Substitutions in an antibody Fv against the e9imm peptide

The target is the e9imm peptide from Streptomyces: MMTRGTAVAMVQKIMDGGCADDAEADGLLEALDRGLACPSGYICDLIFWPEGREPTAAEVVEQALTYKHLALRGSGRPVSG

The starting Fv, numbered sequentially along each chain, is: VH: EVKLLESGGGLVKPGGSLKLSCTASGISFSNLYMSWVRQIPEKRLEWVASIRIASRTYYPDSVAGRFTISRDNVRNILYLQMSSLRSEDTALYYCARNYALAYWGQGTLVTVSS VL: DIVMTQAAFSNPVTLGTSASISCRSTKSFLESDGNLFFYWYLQKPGQSPQLLIYQISNLFSGVPNRFSSSGSGTDFTLRISRVEAEDVGVYYCAQEYDSLFTFGGGTKLEIK

The two are predicted to dock like this:
């Protein structure tokens, strides 16, 4: 399970252009989508195609953590987001 | 506003090849996960290809080895190269932006017929 | 392989009444580790498909709240309260697993 701190650091690295190449960036984006239970391409869109002003890395992670997904006990019912 | 536009469809004989293009206004494909989805004449939708930012690609078994998704990040064009075409490949082909396939183009028609 | 099954037609409905559209998948959300996602799309006549519902029950931007969706495991239902003429079209369910998409066969909503 990915921690919030790890996710923020990974997002920040991508946003700062700190990846060596596209393969490293893609690997981090895949790990973020999977680790935050987001569909493929979601984190990439939050970083590169944000609504409104550019978010901070923490804001990207917070928005990703509010993405709703199927839960065993609560399917069909949103929890607070 | 994001608009996706497909082109390159047409009539082709079985065993033939076609290359479809998708262009976009307002976005850069270099930072997007993109897909091709086709609609078969019986109204069925079938996902046929996706591409990630590092050009890693995915295909269902129905087209694997025959179709290749690619993009030209300099010209900002997404492609679908189709080869060894069969009559069952006859469909309207859409490009779509991944993340839930929330944005679709209008489609380009491919007809594979003798 | 994931197979998603829908009836080809809904029961015809009178405008202003409710309709339900069912979808069944061979892959259960009860067995998912968070990498399985579920969607509903509407294709109105002459148009491209449009996203209605993501993550089983969440309305996509601009979709009226008379649409709702629920489900668990392998069984999912889209419900339209107070059906309007603009709701005519074909409704598709879809699953995304490990970056791969699978669509149901579509259900045509008919108005009496």
């Amino acid at each position: 399970m990915m921690t919030r701190g790890t996710a923020v650091a990974m997002v920040q690295k991508i946003m700062d252009g700190g990846c060596a190449d596209d393969a490293e960036a893609d690997g981090l984006l895949e790990a973020l989508d999977r680790g935050l239970a987001c569909p493929s391409g979601y984190i990439c869109d939050l970083i590169f195609w944000p609504e409104g002003r550019e978010p901070t890395a923490a804001e990207v992670v917070e928005q990703a953590l509010t993405y709703k997904h199927l839960a065993l006990r609560g399917s069909g019912r949103p929890v607070s987001g | 506003e994001v608009k996706l536009l497909e082109s390159g469809g047409g009539l082709v004989k079985p065993g033939g090849s076609l290359k479809l293009s998708c262009t976009a206004s307002g976005i850069s494909f270099s930072n997007l996960y993109m897909s091709w989805v086709r609609q078969i004449p019986e109204k069925r939708l079938e996902w046929v290809a996706s591409i990630r930012i590092a050009s890693r690609t995915y295909y269902p078994d129905s087209v694997a080895g025959r179709f290749t998704i690619s993009r030209d990040n300099v010209r900002n064009i997404l492609y679908l190269q189709m080869s060894s075409l069969r009559s069952e490949d006859t469909a309207l082909y859409y490009c779509a932006r991944n993340y839930a396939l929330a944005y679709w183009g209008q489609g380009t028609l491919v007809t594979v017929s003798s | 392989d994931i197979v998603m099954t829908q009836a080809a037609f809904s029961n015809p409905v009178t405008l202003g009444t409710s309709a339900s559209i069912s979808c069944r998948s061979t892959k259960s959300f009860l067995e998912s580790d968070g990498n399985l996602f579920f969607y509903w799309y509407l294709q109105k006549p002459g148009q491209s498909p449009q996203l209605l519902i993501y993550q089983i029950s969440n309305l996509f931007s601009g979709v009226p709240n008379r649409f709702s969706s629920s489900g668990s495991g392998t069984d999912f239902t889209l419900r339209i309260s107070r059906v309007e003429a603009e709701d005519v079209g074909v409704y598709y369910c879809a699953q995304e697993y490990d970056s791969l998409f699978t669509f149901g066969g579509g259900t045509k909503l008919e108005i009496k």

All structures and binding changes here are computed predictions, unconfirmed by measurement.

The first mutant changes heavy leucine 32 to alanine in CDR-H1 and light serine 32 to aspartate in CDR-L1. The leucine rests against target Trp49, while the serine has no lasting contact. Together, the substitutions are predicted to boost binding greatly, and this mutant becomes the current lead. Light Asp32 forms a salt bridge with target Lys68, and heavy Arg97 meets Trp49 as the alanine draws back. The charge pair plausibly helps, but neither substitution is tested alone.

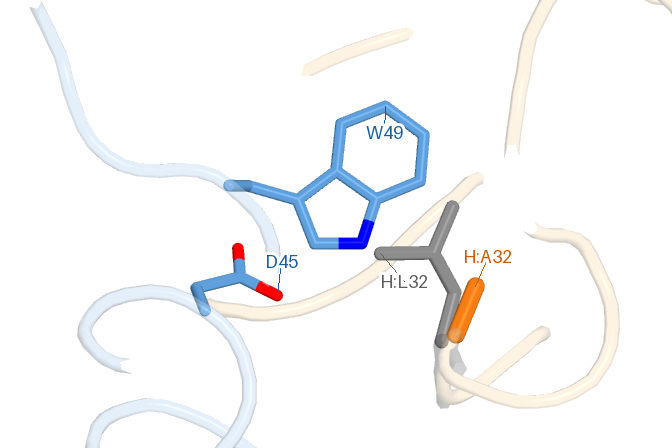
Heavy leucine 32 to alanine near target Asp45 and Trp49, with the old side chain gray, the new one orange and target residues blue. These views use one predicted model apiece and draw its polar contacts as dashes; a bond that most other predictions lack is treated as absent in the text.

The next mutant changes heavy alanine 54 to tyrosine and light glutamate 96 to threonine. The alanine, in CDR-H2, lies against target Asp22 and Asp26. The glutamate, in CDR-L3, touches target Pro39 and hydrogen-bonds to the Ser40 backbone. Predicted affinity falls far below that of the current lead. No reliable pose emerges, so crowding by tyrosine and the shorter reach of threonine are only conjectures.

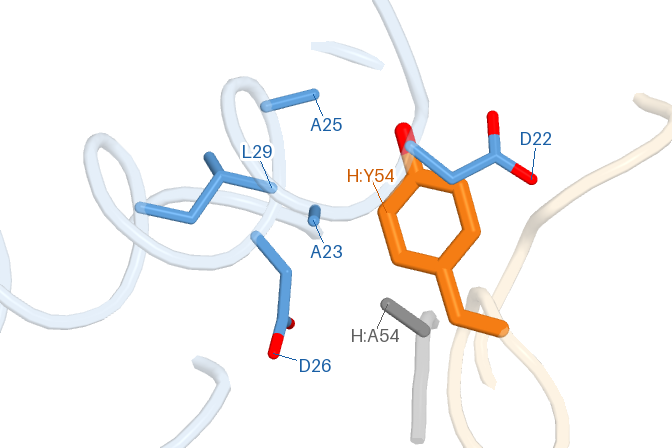
Heavy alanine 54 to tyrosine, with target Asp22, Asp26 and Leu29.

Light tyrosine 39 to phenylalanine is paired with light serine 99 to tyrosine. The original residues only graze the target, the tyrosine at Pro39 and Tyr67 and the serine at Ser40. In the model, this mutant seems to bind much less strongly than the current lead. Light Tyr99 touches Ser40 and hydrogen-bonds to target Glu30, while light Phe39 remains marginal. These contacts do not explain the loss.

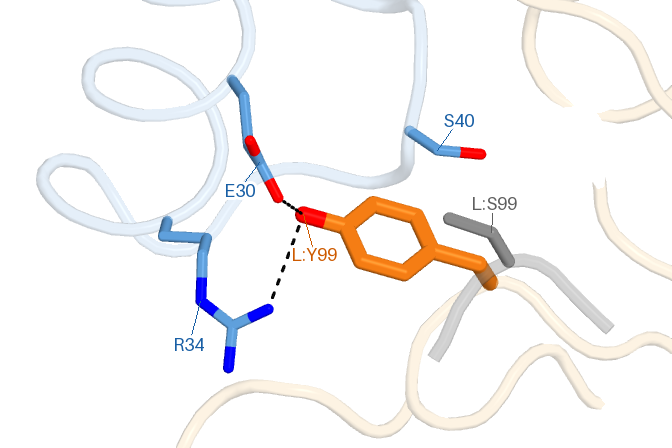
Light serine 99 to tyrosine, with target Glu30, Arg34 and Ser40.

Heavy isoleucine 53 to glutamate replaces a side chain lying against target Asp26 and Leu29. The prediction looks like a large step backward, and no dependable pose is found. Glutamate probably suits this helix poorly, since it removes a hydrophobic partner for Leu29 and brings negative charge to an acidic surface.

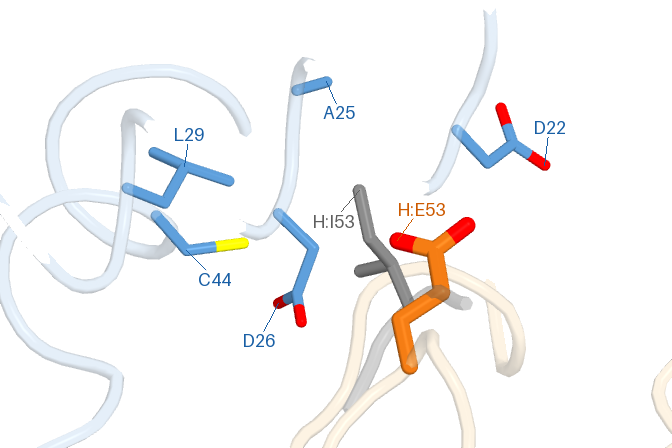
Heavy isoleucine 53 to glutamate, with target Asp22, Asp26 and Leu29.

Heavy arginine 52 to tyrosine alters the neighboring residue, which contacts target Asp26 and Glu30. Modelled binding improves, and this mutant becomes the current lead. Tyrosine keeps both contacts, adds target Leu29 and Ser40, and hydrogen-bonds to Asp33. Elsewhere, heavy Arg97 loses its salt bridge to target Asp45, which heavy Asn98 now touches. Even on an acidic helix, a broad ring tipped with a hydroxyl apparently offers more than a positive charge.

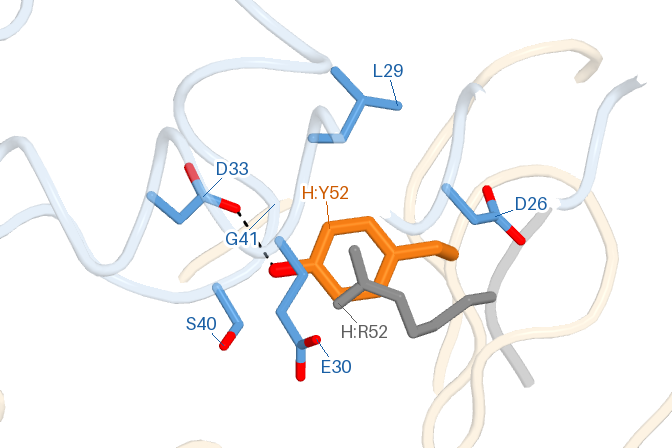
Heavy arginine 52 to tyrosine, with target Asp26, Leu29, Glu30, Asp33 and Ser40.

Heavy tyrosine 99 to phenylalanine comes with light phenylalanine 60 to glutamate. The tyrosine, in CDR-H3, sits against target Pro39, Gly41, Tyr42 and Asp45, while the CDR-L2 phenylalanine just brushes Arg77. The pair is predicted to make a superior binder, and both substitutions enter the current lead. Heavy Phe99 retains the old contacts and adds target Tyr67, whereas light Glu60 has no stable partner. Losing the hydroxyl may let the ring settle better, though either substitution could be responsible.

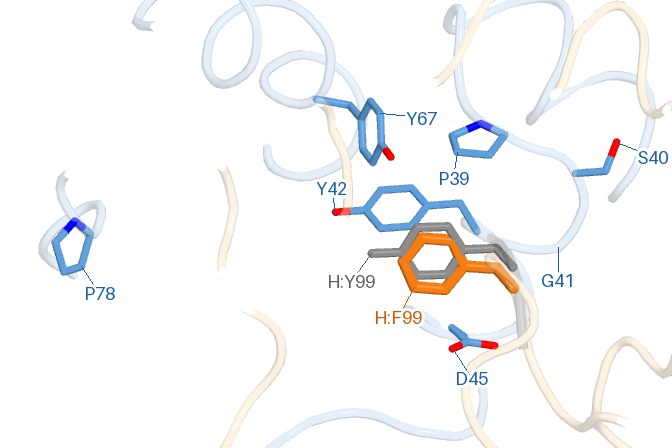
Heavy tyrosine 99 to phenylalanine, with target Pro39, Gly41, Tyr42, Asp45 and Tyr67.

Another mutant changes light phenylalanine 29 to leucine and light glutamate 96 to tryptophan. The phenylalanine skims target Lys68, and the glutamate holds Pro39 and the Ser40 backbone. These substitutions sharply reduce predicted binding and leave no trustworthy pose. Both mutants that replace light Glu96 share this result, suggesting that its backbone hydrogen bond matters, although each carries another change.

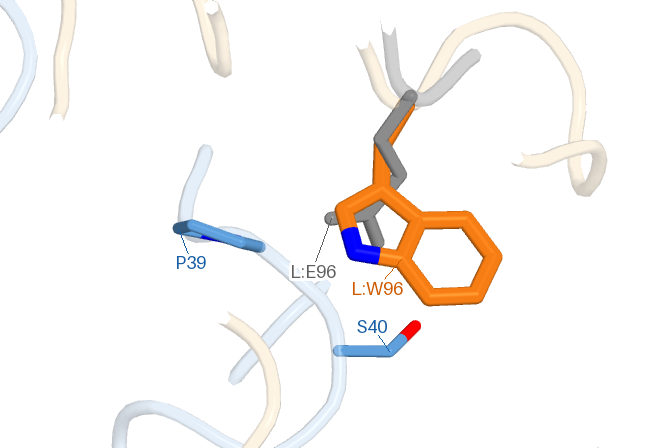
Light glutamate 96 to tryptophan, laid onto the earlier pose, with target Pro39 and Ser40.

Heavy tyrosine 52 to arginine and light aspartate 32 to serine restore two starting residues. The tyrosine spans target Asp26 to Asp33, and the aspartate pairs with Lys68. Computed affinity falls steeply relative to the current lead. Arginine makes a salt bridge with Asp26, but the Lys68 pairing disappears and the pose shifts. The backbone of heavy residues 53 to 55 also loses its hydrogen bonds to Asp26, which suggests that a well-seated loop outweighs the new charge pair.

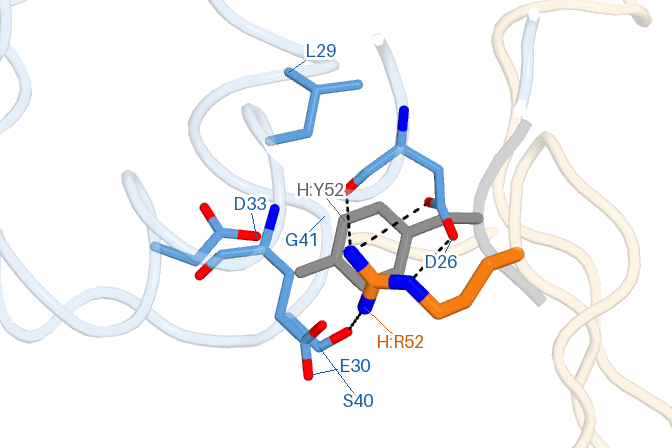
Heavy tyrosine 52 to arginine, with target Asp26, Leu29, Glu30 and Asp33.

Heavy asparagine 98 to threonine accompanies light phenylalanine 37 to glycine. The asparagine hydrogen-bonds to target Asp45, and the CDR-L1 phenylalanine covers target Ala37, Cys38, Pro39, Tyr67 and Lys68. This mutant appears, by prediction, to bind less strongly than the current lead. Both replacements make only glancing contact. Heavy Tyr33 gains contacts, but these evidently cannot offset the lost ring and hydrogen bond.

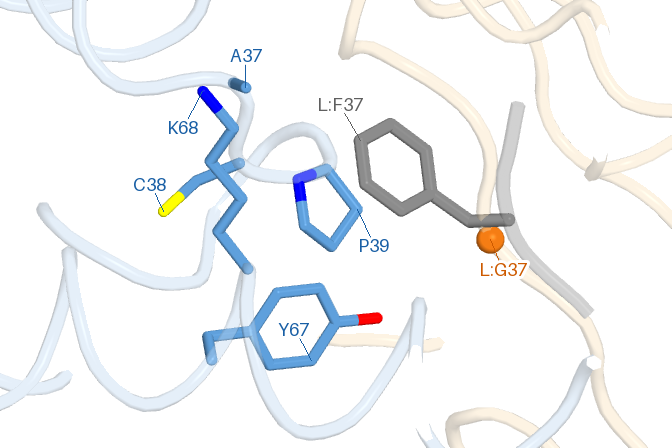
Light phenylalanine 37 to glycine, with target Ala37, Cys38, Pro39, Tyr67 and Lys68.

Heavy asparagine 98 to histidine changes the partner of target Asp45 on its own. In the model, it looks like a step backward. Histidine hydrogen-bonds to target Ser40 instead. Since threonine also gives up the Asp45 bond, the small amide of asparagine seems better matched to that carboxylate.

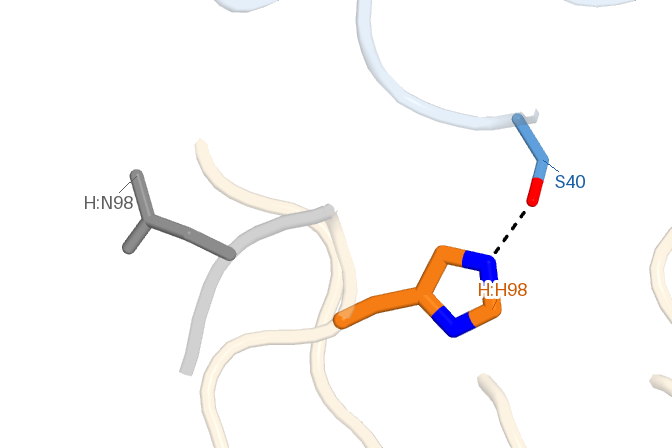
Heavy asparagine 98 to histidine, with the old binder laid onto the new pose, beside target Ser40.

Light glycine 34 to valine is combined with light serine 99 to glutamate. The glycine lies at the fringe of target Ala37 and Lys68, and the serine now hydrogen-bonds to target Arg34 and Ser40. Predicted binding deteriorates. Glutamate forms a salt bridge with Arg34 but approaches the like charge of Glu30. Valine adds little contact, and light Asp32 loses Lys68. Either the repulsion or the lost pairing could account for the decline.

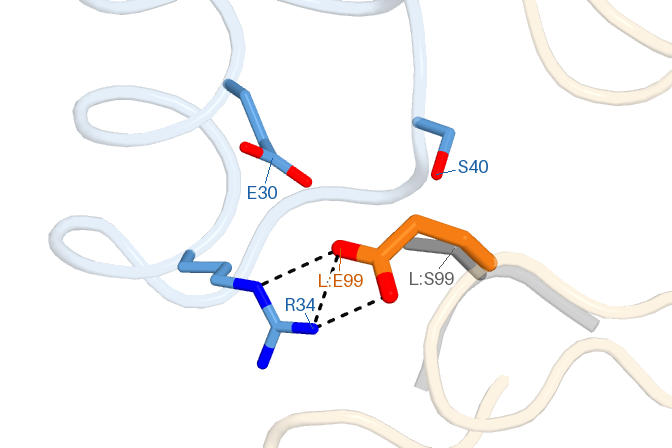
Light serine 99 to glutamate, with target Glu30, Arg34 and Ser40.

Heavy alanine 54 to methionine comes with light serine 99 to arginine. The alanine touches target Asp22 and bonds to Asp26 through its backbone, while the serine links Arg34 and Ser40. The pair is expected to make the binder far inferior to the current lead. Methionine keeps the alanine's contacts, but arginine sits close to the positive Arg34, and heavy Tyr58 loses its bond there. With glutamate and tyrosine also faring poorly, light position 99 may need a small, neutral residue.

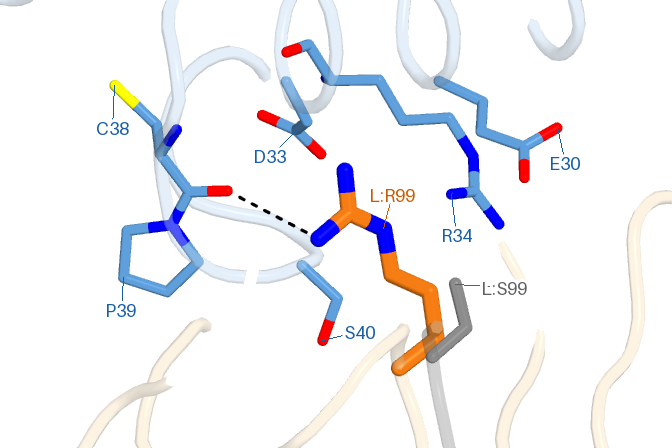
Light serine 99 to arginine, with target Glu30, Asp33, Arg34 and Ser40.

Heavy tyrosine 52 to serine is paired with light glycine 34 to tyrosine. The original tyrosine lies along the acidic helix and reaches target Ser40, while the glycine hardly meets Ala37 and Lys68. These substitutions greatly reduce modelled binding. The Fv adopts a different pose, with heavy Ser52 bonded to target Asp45 and light Tyr34 lacking a consistent contact. Removing the heavy-chain ring may deprive the original pose of an anchor.

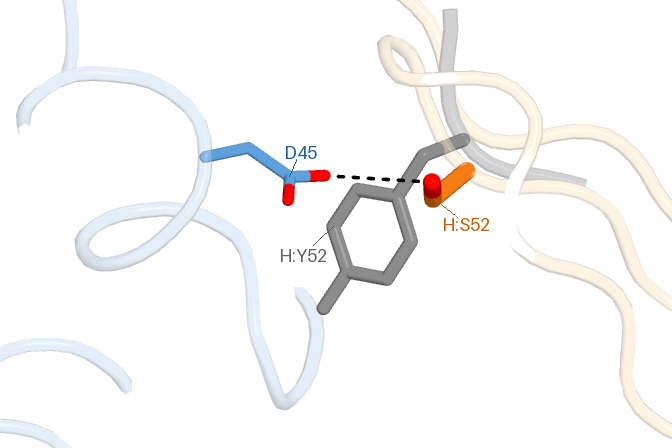
Heavy tyrosine 52 to serine, with the old binder laid onto the new pose, beside target Asp45.

Heavy asparagine 31 to alanine joins heavy tyrosine 52 to tryptophan. The asparagine touches target Phe48 and bonds to Trp49 through its backbone, and the tyrosine's partners include Leu29 and Asp33. Predicted affinity falls relative to the current lead. Alanine preserves the asparagine's contacts, whereas tryptophan keeps Asp26, Glu30 and Ser40 but loses Leu29 and Asp33. An aromatic ring alone therefore seems insufficient at position 52.

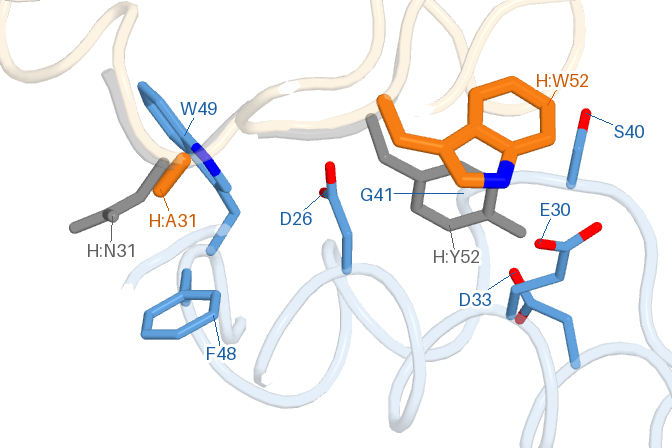
Heavy tyrosine 52 to tryptophan and heavy asparagine 31 to alanine, with target Asp26, Glu30, Asp33, Phe48 and Trp49.

Heavy asparagine 31 to tyrosine is tried with heavy phenylalanine 99 to serine. The asparagine meets target Phe48 and Trp49, and the phenylalanine contacts Pro39, Gly41, Tyr42, Asp45 and Tyr67. The modelled mutant seems to bind about as strongly as the current lead, which is retained. Heavy Tyr31 keeps the same contacts. Serine gives up Pro39 and Tyr67 but hydrogen-bonds to Asp45, so polar bonding may compensate for lost packing.

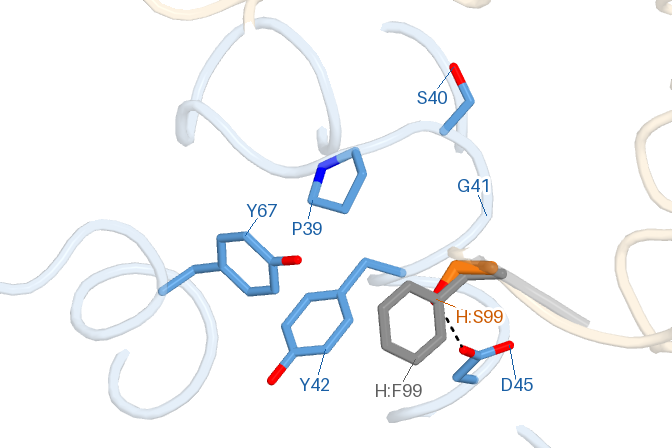
Heavy phenylalanine 99 to serine, with target Pro39, Gly41, Tyr42, Asp45 and Tyr67.

Heavy tyrosine 52 to leucine comes with heavy serine 55 to glycine. The tyrosine contacts target Asp26, Leu29, Glu30, Asp33 and Ser40, and the serine's backbone bonds to Asp26. The computed result looks like a major step backward. Glycine keeps the backbone bond, but leucine reaches only Asp26 and Glu30, and hydrogen bonds elsewhere to target Arg34 and Ser40 disappear. Leucine probably lacks the necessary reach and polar tip, though glycine may also loosen the loop.

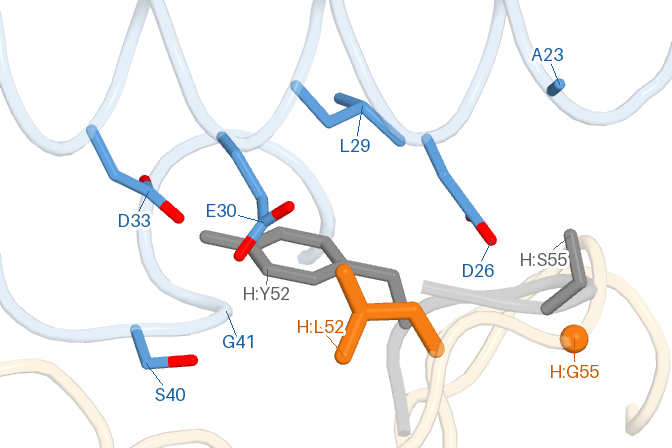
Heavy tyrosine 52 to leucine and heavy serine 55 to glycine, with target Asp26, Leu29, Glu30, Asp33 and Ser40.

The best design carries heavy Ala32, Tyr52 and Phe99 with light Asp32 and Glu60, and is predicted to bind far better than the starting Fv. Its sequence is: VH: EVKLLESGGGLVKPGGSLKLSCTASGISFSNAYMSWVRQIPEKRLEWVASIYIASRTYYPDSVAGRFTISRDNVRNILYLQMSSLRSEDTALYYCARNFALAYWGQGTLVTVSS VL: DIVMTQAAFSNPVTLGTSASISCRSTKSFLEDDGNLFFYWYLQKPGQSPQLLIYQISNLESGVPNRFSSSGSGTDFTLRISRVEAEDVGVYYCAQEYDSLFTFGGGTKLEIK

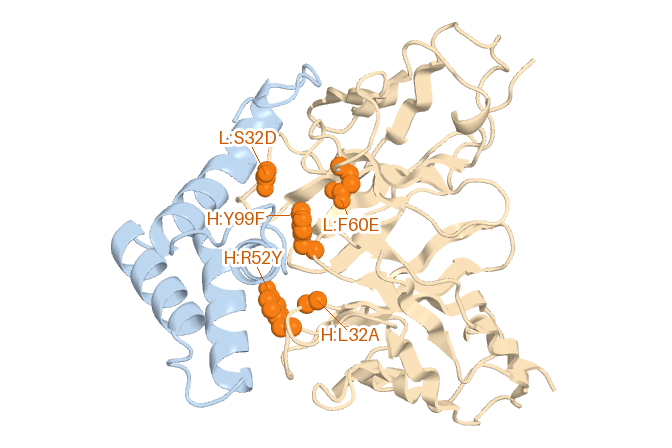
The final complex, with the target pale blue, the binder pale orange and side chains that differ from the start as orange spheres.

Against the target's acidic helix, the predictions favor tyrosine at heavy 52, hydrophobic isoleucine at heavy 53, and a CDR-H2 backbone bonded to target Asp26. They also favor asparagine at heavy 98 facing target Asp45. From mutants with paired changes, they tentatively favor light Asp32 opposite Lys68, an aromatic ring at light 37 over Pro39 and Tyr67, light Glu96 at the Ser40 backbone, and a small, neutral light Ser99 between Arg34 and Ser40. Heavy 31 and 99 appear more tolerant. The predictions disfavor negative charge at heavy 53 and bulk or charge at light 99, and give no support to enlarging heavy Ala54 or light Gly34.